# Editing a nanobody against a bacterial GOLD domain protein

The target, a bacterial GOLD domain-containing protein or one domain of it: MRKTVLLSLLMVFCSFEEGVEIVSLEHSDSCVVDVFKNSAKVDINVGPGVIHVIHHNAYLNCCLDDITLDIKMIGNIIEVYENEIVDEPCRCTCPFRVAFTIKVPSRGFYIMRIYTEGKLVYENGIFVP

The starting nanobody, which is the binder: DVQLVESGGGVVQPGGSLRLSCVASGYISSFAVMGWYRQAPGKEREKVAHIKSSGILVYADSAKGRFTISRDESKNTVYLQMNSLRPEDTAAYYCRAISYATRDKYWGQGTLVTVSS

In silico complex, binder last:
């Protein structure tokens, strides 16, 4: 899961664990009511080394079967991609509630971006204790 | 890669039962969707039922109450129990799967079900 990089010569106890990971994902099975139609509504709660995220209004195909998350980190920027899985797409989109937890490699300041089907919908700074 | 192989089709009388099986062969990843479609002669392919990775079952109206979909994850197998079969259920039945990790979509080659007296 984590990569360990060892430097040669007389390096003692040099072990690196890098990257972010999604440790949980839940989502609604059907459309939810969205009173924030003009902007993403995202609630964030942090704990030691973790970020808990609730994206209340992820707009996805109404015939949604599942959601996958792709996550990557570039410097201190965390990018989360919400991707739909749809067997047979409907002609509509609607809001779904998507909740997930991210484990981060260290305390500090991060910028989190959320993309829904490739479109940037949320960006904010987060301090993780 | 992944191949879907159906079995269990055949000829039955109206009111009879059949159980279809679909086995995913090759390297096995988790599937977000596994299920069944059918295509009757002269008609477009239509969904019959599928199972989401969450365990939620989705049925077409024509299947509700008569067909039961189930899954054995240890064998990467999905089943369709078809009861109270009618002549209009006559069709080629196709297995359908969508990989969770890659989101790739797969079809089986089909198994024929004929319901006639």
């Amino acid at each position: 899961m984590r990569k360990t990089v060892l430097l040669s010569l007389l390096m003692v106890f040099c072990s690196f664990e890098e990257g972010v990971e999604i440790v949980s994902l839940e989502h609604s099975d059907s459309c939810v009511v969205d009173v924030f139609k003009n902007s993403a509504k995202v609630d964030i709660n942090v704990g030691p080394g973790v970020i808990h995220v609730i994206h209340h209004n992820a707009y996805l195909n109404c015939c949604l079967d599942d959601i996958t998350l792709d996550i990557k980190m570039i410097g201190n920027i965390i990018e989360v991609y919400e991707n739909e899985i749809v067997d047979e797409p409907c002609r509509c989109t609607c809001p779904f509630r998507v909740a997930f937890t991210i484990k981060v490699p260290s305390r500090g300041f991060y910028i989190m971006r959320i993309y829904t089907e490739g479109k940037l919908v949320y960006e904010n700074g987060i301090f993780v204790p | 890669d992944v191949q879907l192989v159906e079995s269990g089709g055949g000829v039955v009388q109206p009111g009879g039962s059949l159980r279809l099986s679909c086995v995913a062969s090759g390297y096995i990843s988790s599937f977000a969707v596994m299920g069944w479609y059918r295509q009757a002669p002269g008609k477009e392919r239509e969904k019959v039922a599928h199972i989401k990775s969450s365990g939620i079952l989705v049925y077409a109206d024509s299947a509700k109450g008569r067909f039961t979909i189930s899954r054995d994850e240890s064998k990467n197998t999905v089943y369709l129990q078809m009861n109270s079969l009618r002549p209009e259920d006559t069709a080629a039945y196709y297995c359908r799967a969508i990989s969770y990790a890659t989101r790739d979509k797969y079809w089986g080659q089909g198994t024929l079900v004929t319901v006639s007296s």

The site is strongly acidic. It includes target strand residues H27, D65, D66, T68, D70, N83, E84 and I85, and loop residues V86, D87, E88 and E117. At the start, the binder's CDR2 faces target D65 and D66, its CDR3 spans target T68, I85 and D87, and its framework Y37 and K47 also meet target D87. Numbering is sequential along each chain, not by an antibody scheme.

All structures and effects on binding here are computed, not measured in an experiment.

## Variant 1

With K52T, S54R, L57I and K105R, the nanobody is predicted to bind better. In CDR2, R54 gains a hydrogen bond to target H27 and a salt bridge with target D29. T52 stays against target D65 but loses lysine's bond to the target L64 backbone, and position 57 remains out of contact. In CDR3, R105 bonds to the target backbone at D87 as well as V86. Arginine's several hydrogen-bond donors plausibly suit this site, though no edit is isolated. This variant becomes the running best.

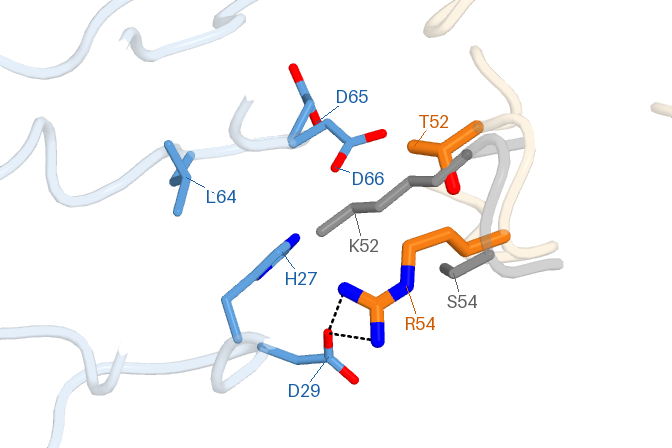
K52T and S54R near target H27, D29, L64 and D65, with old side chains gray, new ones orange and target residues blue. These views use one predicted model apiece and draw its polar contacts as dashes; the description keeps to bonds found in a majority of the models.

## Variant 2

Together, V33L, S53G, I98T and Y100F are predicted to be harmless, with no clear gain. The binder settles differently, and L33 in CDR1 reaches target I85. However, T98 gives up target I85 and D87, while G53 and F100 lose touch with target D66. Gains and losses may cancel, and the running best stands.

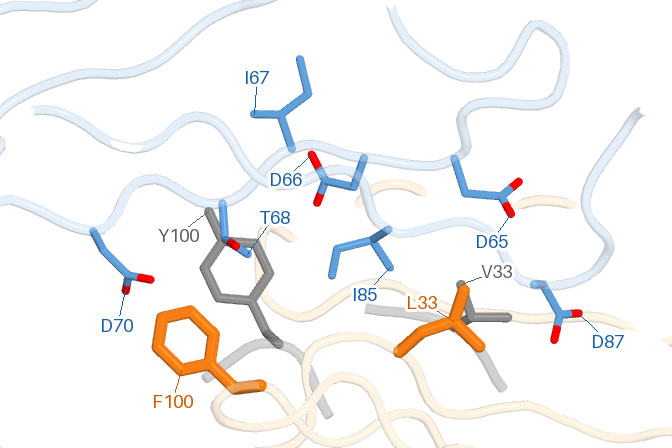
V33L and Y100F beside target D65, D66, T68, I85 and D87.

## Variant 3

The CDR3 edits R96Y, I98F, Y100F and R105K make the nanobody far less likely to bind, by the model. No reliable complex emerges, so the new contacts are unknown. One suspect is the loss of R96's salt bridge with target D87, which neutral tyrosine cannot supply. The edits are dropped.

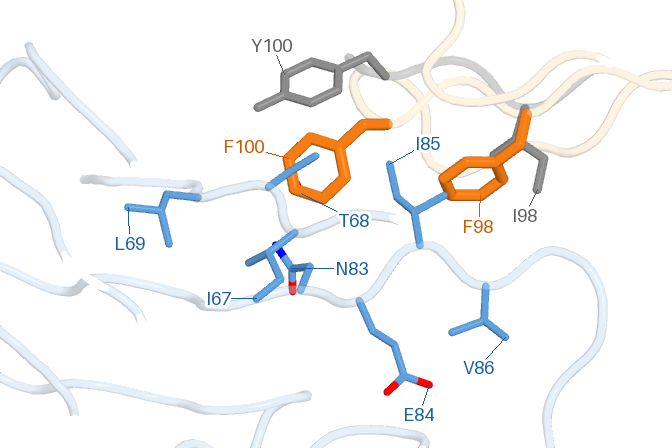
Y100F and I98F laid onto the earlier design's pose, near target T68, N83 and I85.

## Variant 4

A variant carrying T52K, R54N, Y100R and R105K is predicted to bind about as well as the running best. K52 and R100 form salt bridges with target D65 and D66, respectively. Meanwhile N54 keeps only a hydrogen bond to target D29, K105 loses the target D87 backbone, and binder H50 loses its bonds to target D65 and D87. The new charge pairs may merely offset these losses, and none of the edits is kept.

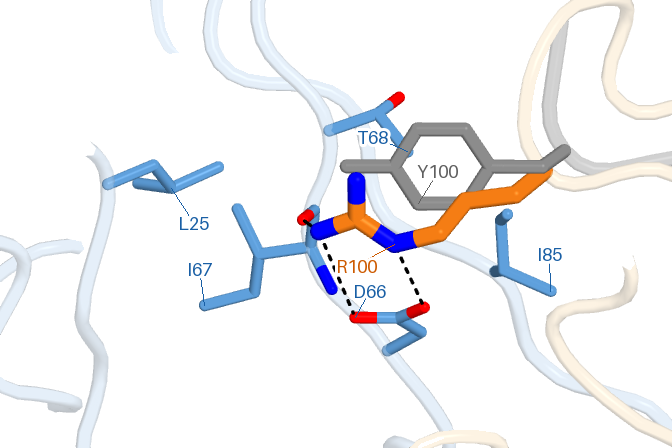
Y100R beside target D66, I67 and T68.

## Variant 5

R54A with R105Y is predicted to be harmful. Alanine cannot reach target H27 or D29, and neighboring binder I56 also leaves target D29. Y105 holds the target backbone at V86 but no longer at D87. Removing positive charge and hydrogen bonds from an acidic interface probably explains the decline. Both edits are discarded.

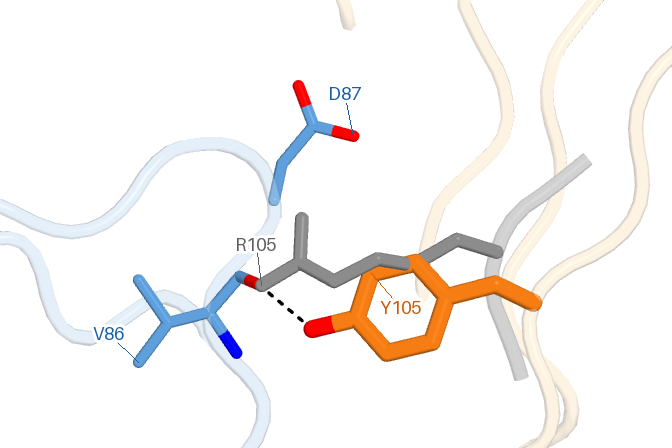
R105Y beside target V86 and D87.

## Variant 6

After A32I and S99G, the nanobody is predicted to bind much worse. I32 in CDR1 rests against target I85, as alanine did, while G99 in CDR3 loses serine's slight touch there. The binder repositions, breaking V33's contact with target D65 and Y37's packing against target D87. Added bulk or a looser CDR3 could be responsible. The running best is unchanged.

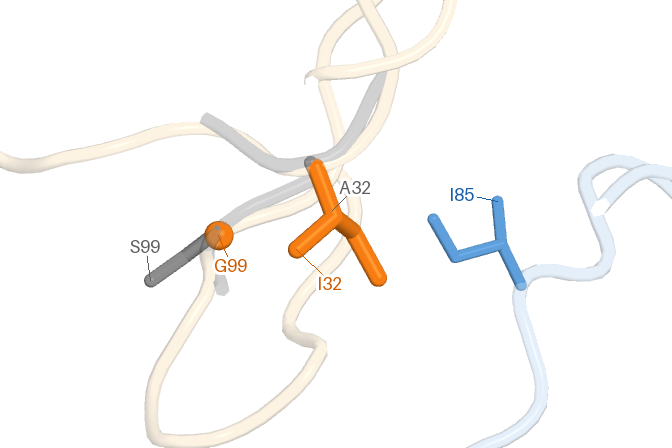
A32I and S99G near target I85, with the old binder laid onto the new pose.

## Variant 7

The combination A32L, H50S, R54V and R105K is predicted to be very harmful. The model finds no convincing way to dock it. Serine is probably too short to reproduce H50's bonds to target D65 and D87, and valine lacks R54's polar groups, but the blame cannot be divided. Nothing is carried forward.

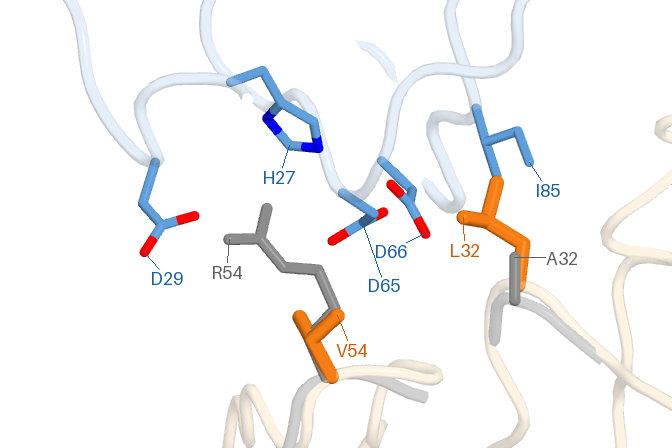
R54V and A32L laid onto the earlier design's pose, near target H27, D29 and I85.

## Variant 8

With M34V, R54S, I56S and I57T, binding is less likely, by the model. Positions 34 and 57 make no lasting target contact before or after. S54 and S56 fall short of target D29, and the bond to target H27 also goes. Shortening both side chains seems to release this edge of CDR2 with nothing in return. The variant is set aside.

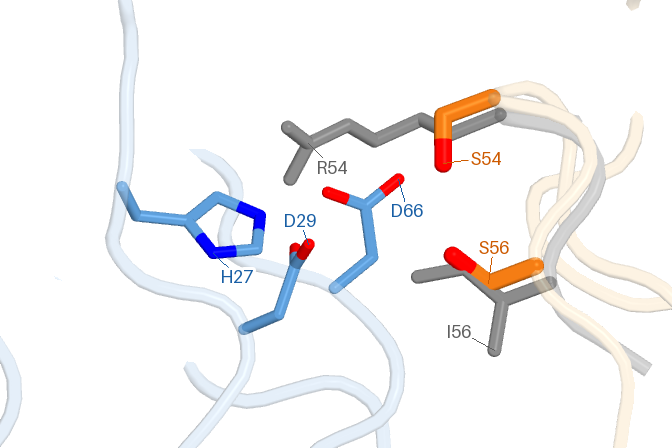
R54S and I56S near target H27, D29 and D66.

## Variant 9

V33L alone is predicted to be helpful. Leucine keeps valine's contacts with target D65 and D87 and extends to target I85, probably burying more nonpolar surface. Its neighbors adjust: binder Y37 bonds to target E88 and T52 to target D66, while H50 loses its bond to target D87 and R54 its salt bridge with target D29. The other edits in variant 2 apparently masked this benefit. L33 joins the running best.

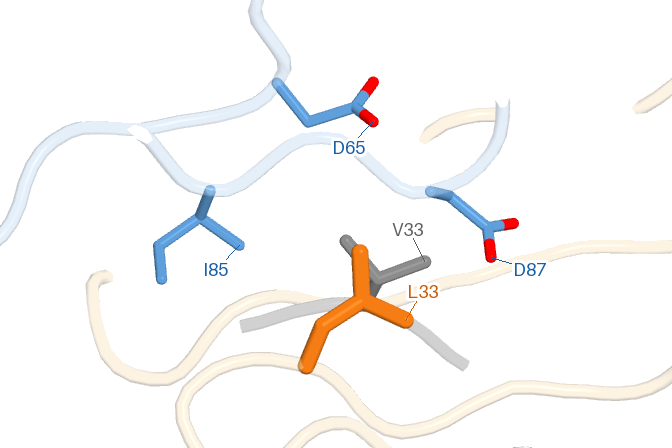
V33L beside target D65, I85 and D87.

## Variant 10

Combining L33P, T52D, R96N and Y100Q gives a nanobody predicted to bind far worse. Its placement is too uncertain to read contacts from. D52 would bring a negative charge toward target D66, N96 cannot form a salt bridge with target D87, and proline may distort CDR1. Any of these could contribute, and the edits are dropped.

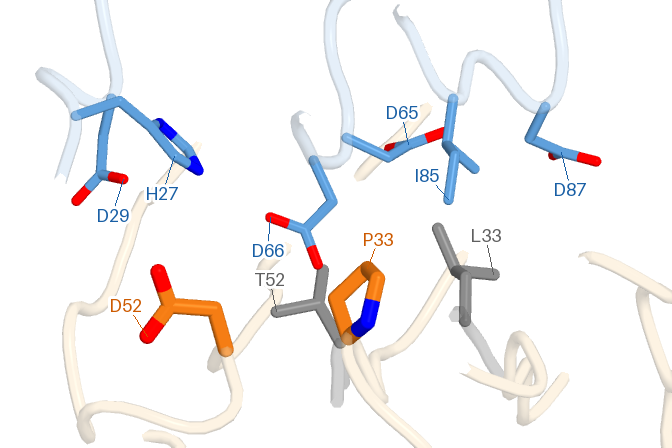
L33P and T52D near target D65, D66, I85 and D87.

## Variant 11

L33V, T52K, I56Q and R103K are predicted to be strongly harmful as a group. V33 retains only target D65, and both K52 and Q56 leave target D66. In CDR3, R103 had bonded to the target E84 backbone and paired with target E117; K103 instead bonds to target T68, while staying against target I85. Binder K47 also loses its salt bridge with target D87. Positive charge increases, which suggests that its placement matters more than its amount. The running best stays.

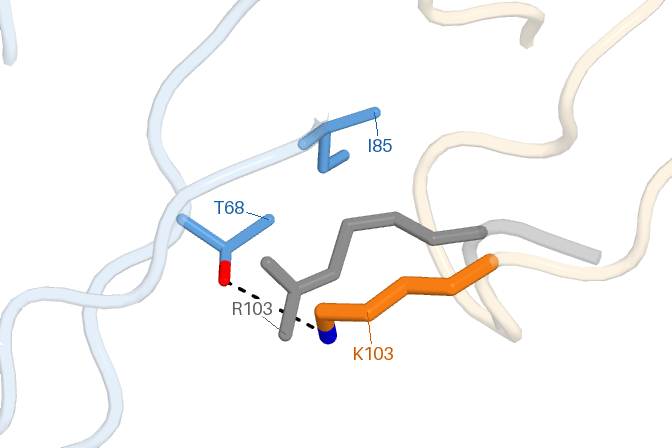
R103K near target T68 and I85, with the old binder laid onto the new pose.

## Variant 12

By the model, L33F, R96Y, Y100F and R103P leave the nanobody much less likely to bind. No dependable arrangement is found. The edits remove the arginines that pair with target D87 and E117, and proline may also bend CDR3 unfavorably. They are not retained.

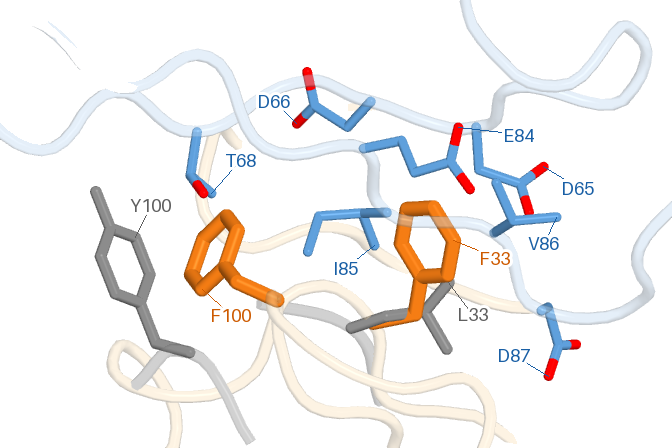
L33F and Y100F laid onto the earlier design's pose, near target D65, T68, I85 and D87.

## Variant 13

The pair R54S and Y100R is predicted to improve binding. By now R54 lies against target L25 and forms a salt bridge with target D66; serine gives these up but hydrogen bonds to that aspartate. R100 keeps tyrosine's contact with target T68 and adds a bond to the target L69 backbone and a salt bridge with target D70.

Neither edit is isolated, and each appeared earlier without a gain. Context may explain the difference: S54 had no partner in variant 8, and R100 paired with target D66 in variant 4. Both edits enter the running best.

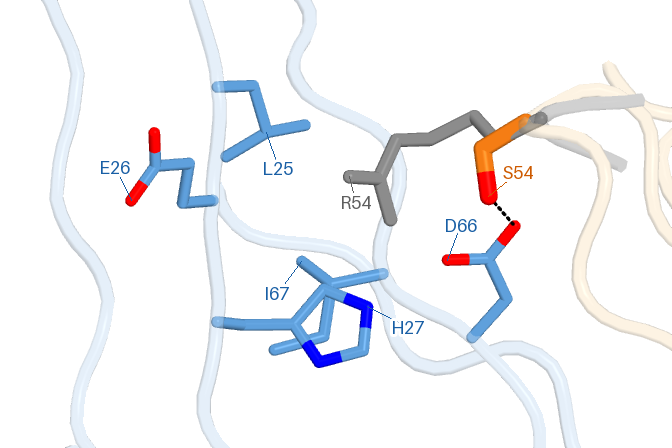
R54S near target L25, H27 and D66.

## Variant 14

Introducing L33H, S54H, I98T and R100G is predicted to do considerable harm. The model cannot place this binder with confidence. Glycine removes the salt bridge with target D70, while polar replacements at 33 and 98 probably weaken packing around target I85 and D87. The variant is discarded.

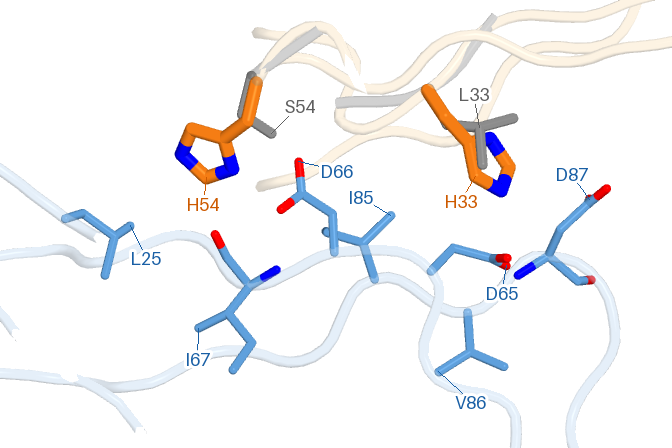
L33H and S54H laid onto the earlier design's pose, near target D65, D66, I85 and D87.

## Variant 15

With A32Y and S53Y, the nanobody is predicted to bind far worse. Both tyrosines reach target T68, and Y32 keeps alanine's contact with target I85. Yet binder R100 loses target T68, L33 loses target D65, and I98 loses target D87. The rings appear to displace established contacts, and neither is kept.

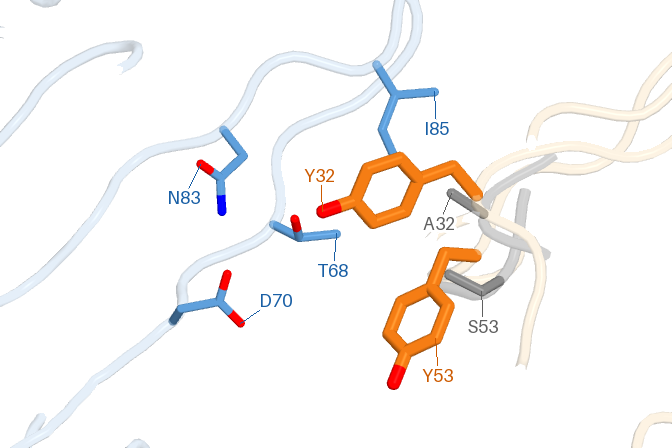
A32Y and S53Y near target T68 and I85, with the old binder laid onto the new pose.

## Variant 16

A32G, L33V, T52K and R105K make binding much less likely, by the model. The binder moves, leaving G32 and V33 only grazing target I85, and K105 only grazing target V86 and D87. K52 turns toward target L64 and D65, and both it and S54 lose their bonds to target D66. A new salt bridge from binder K47 to target E88 apparently cannot compensate. The running best holds.

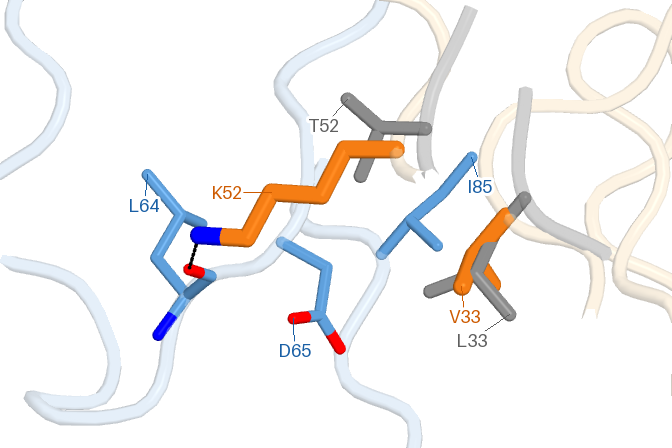
T52K and L33V near target L64, D65 and I85, with the old binder laid onto the new pose.

## Variant 17

On its own, R103F is predicted to be harmless but no improvement. Phenylalanine gives up the bond to the target E84 backbone and the salt bridge with target E117, and lies against target N83 and I85. Binder I98 loses touch with target D87. Ring packing may make up for the lost polar contacts, so charge appears dispensable here. R103 is retained.

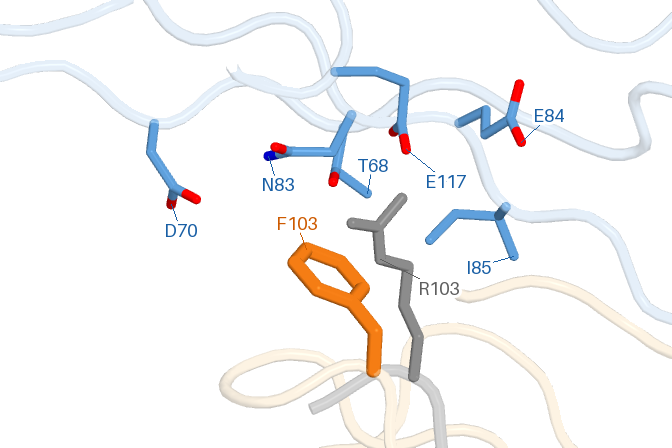
R103F near target N83, E84, I85 and E117.

## The final design

The best design overall is variant 13: DVQLVESGGGVVQPGGSLRLSCVASGYISSFALMGWYRQAPGKEREKVAHITSSGIIVYADSAKGRFTISRDESKNTVYLQMNSLRPEDTAAYYCRAISRATRDRYWGQGTLVTVSS

It carries V33L, K52T, L57I, Y100R and K105R, with position 54 back at its original serine. It is predicted to bind far better than the start, and its modelled interface is confident.

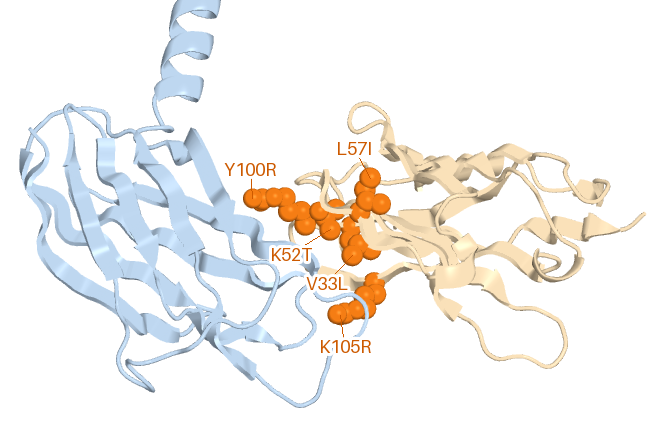
The final complex, with the target pale blue, the binder pale orange and side chains that differ from the start as orange spheres.

## What this target wants

The predictions favor well-placed positive charges and hydrogen-bond donors around a small nonpolar patch. Target D87 is the hub, met by binder R96, K47, Y37 and I98. Binder R100 pairs with target D70, and R105 bonds to the target V86 backbone. In CDR2, H50 bonds to target D65, while small hydroxyl side chains at 52 and 54 serve target D66, with I56 alongside.

Over target I85, the predictions favor leucine at binder position 33, the only gain traced to a single edit, with alanine beside it at 32. Position 103 covers the same target residue and accepts arginine or phenylalanine.

They disfavor replacing R96, changing the size of A32, adding acid near target D66, and crowding target T68 with rings from positions 32 and 53. Each of these was tried only alongside other edits, so the individual warnings remain inferences.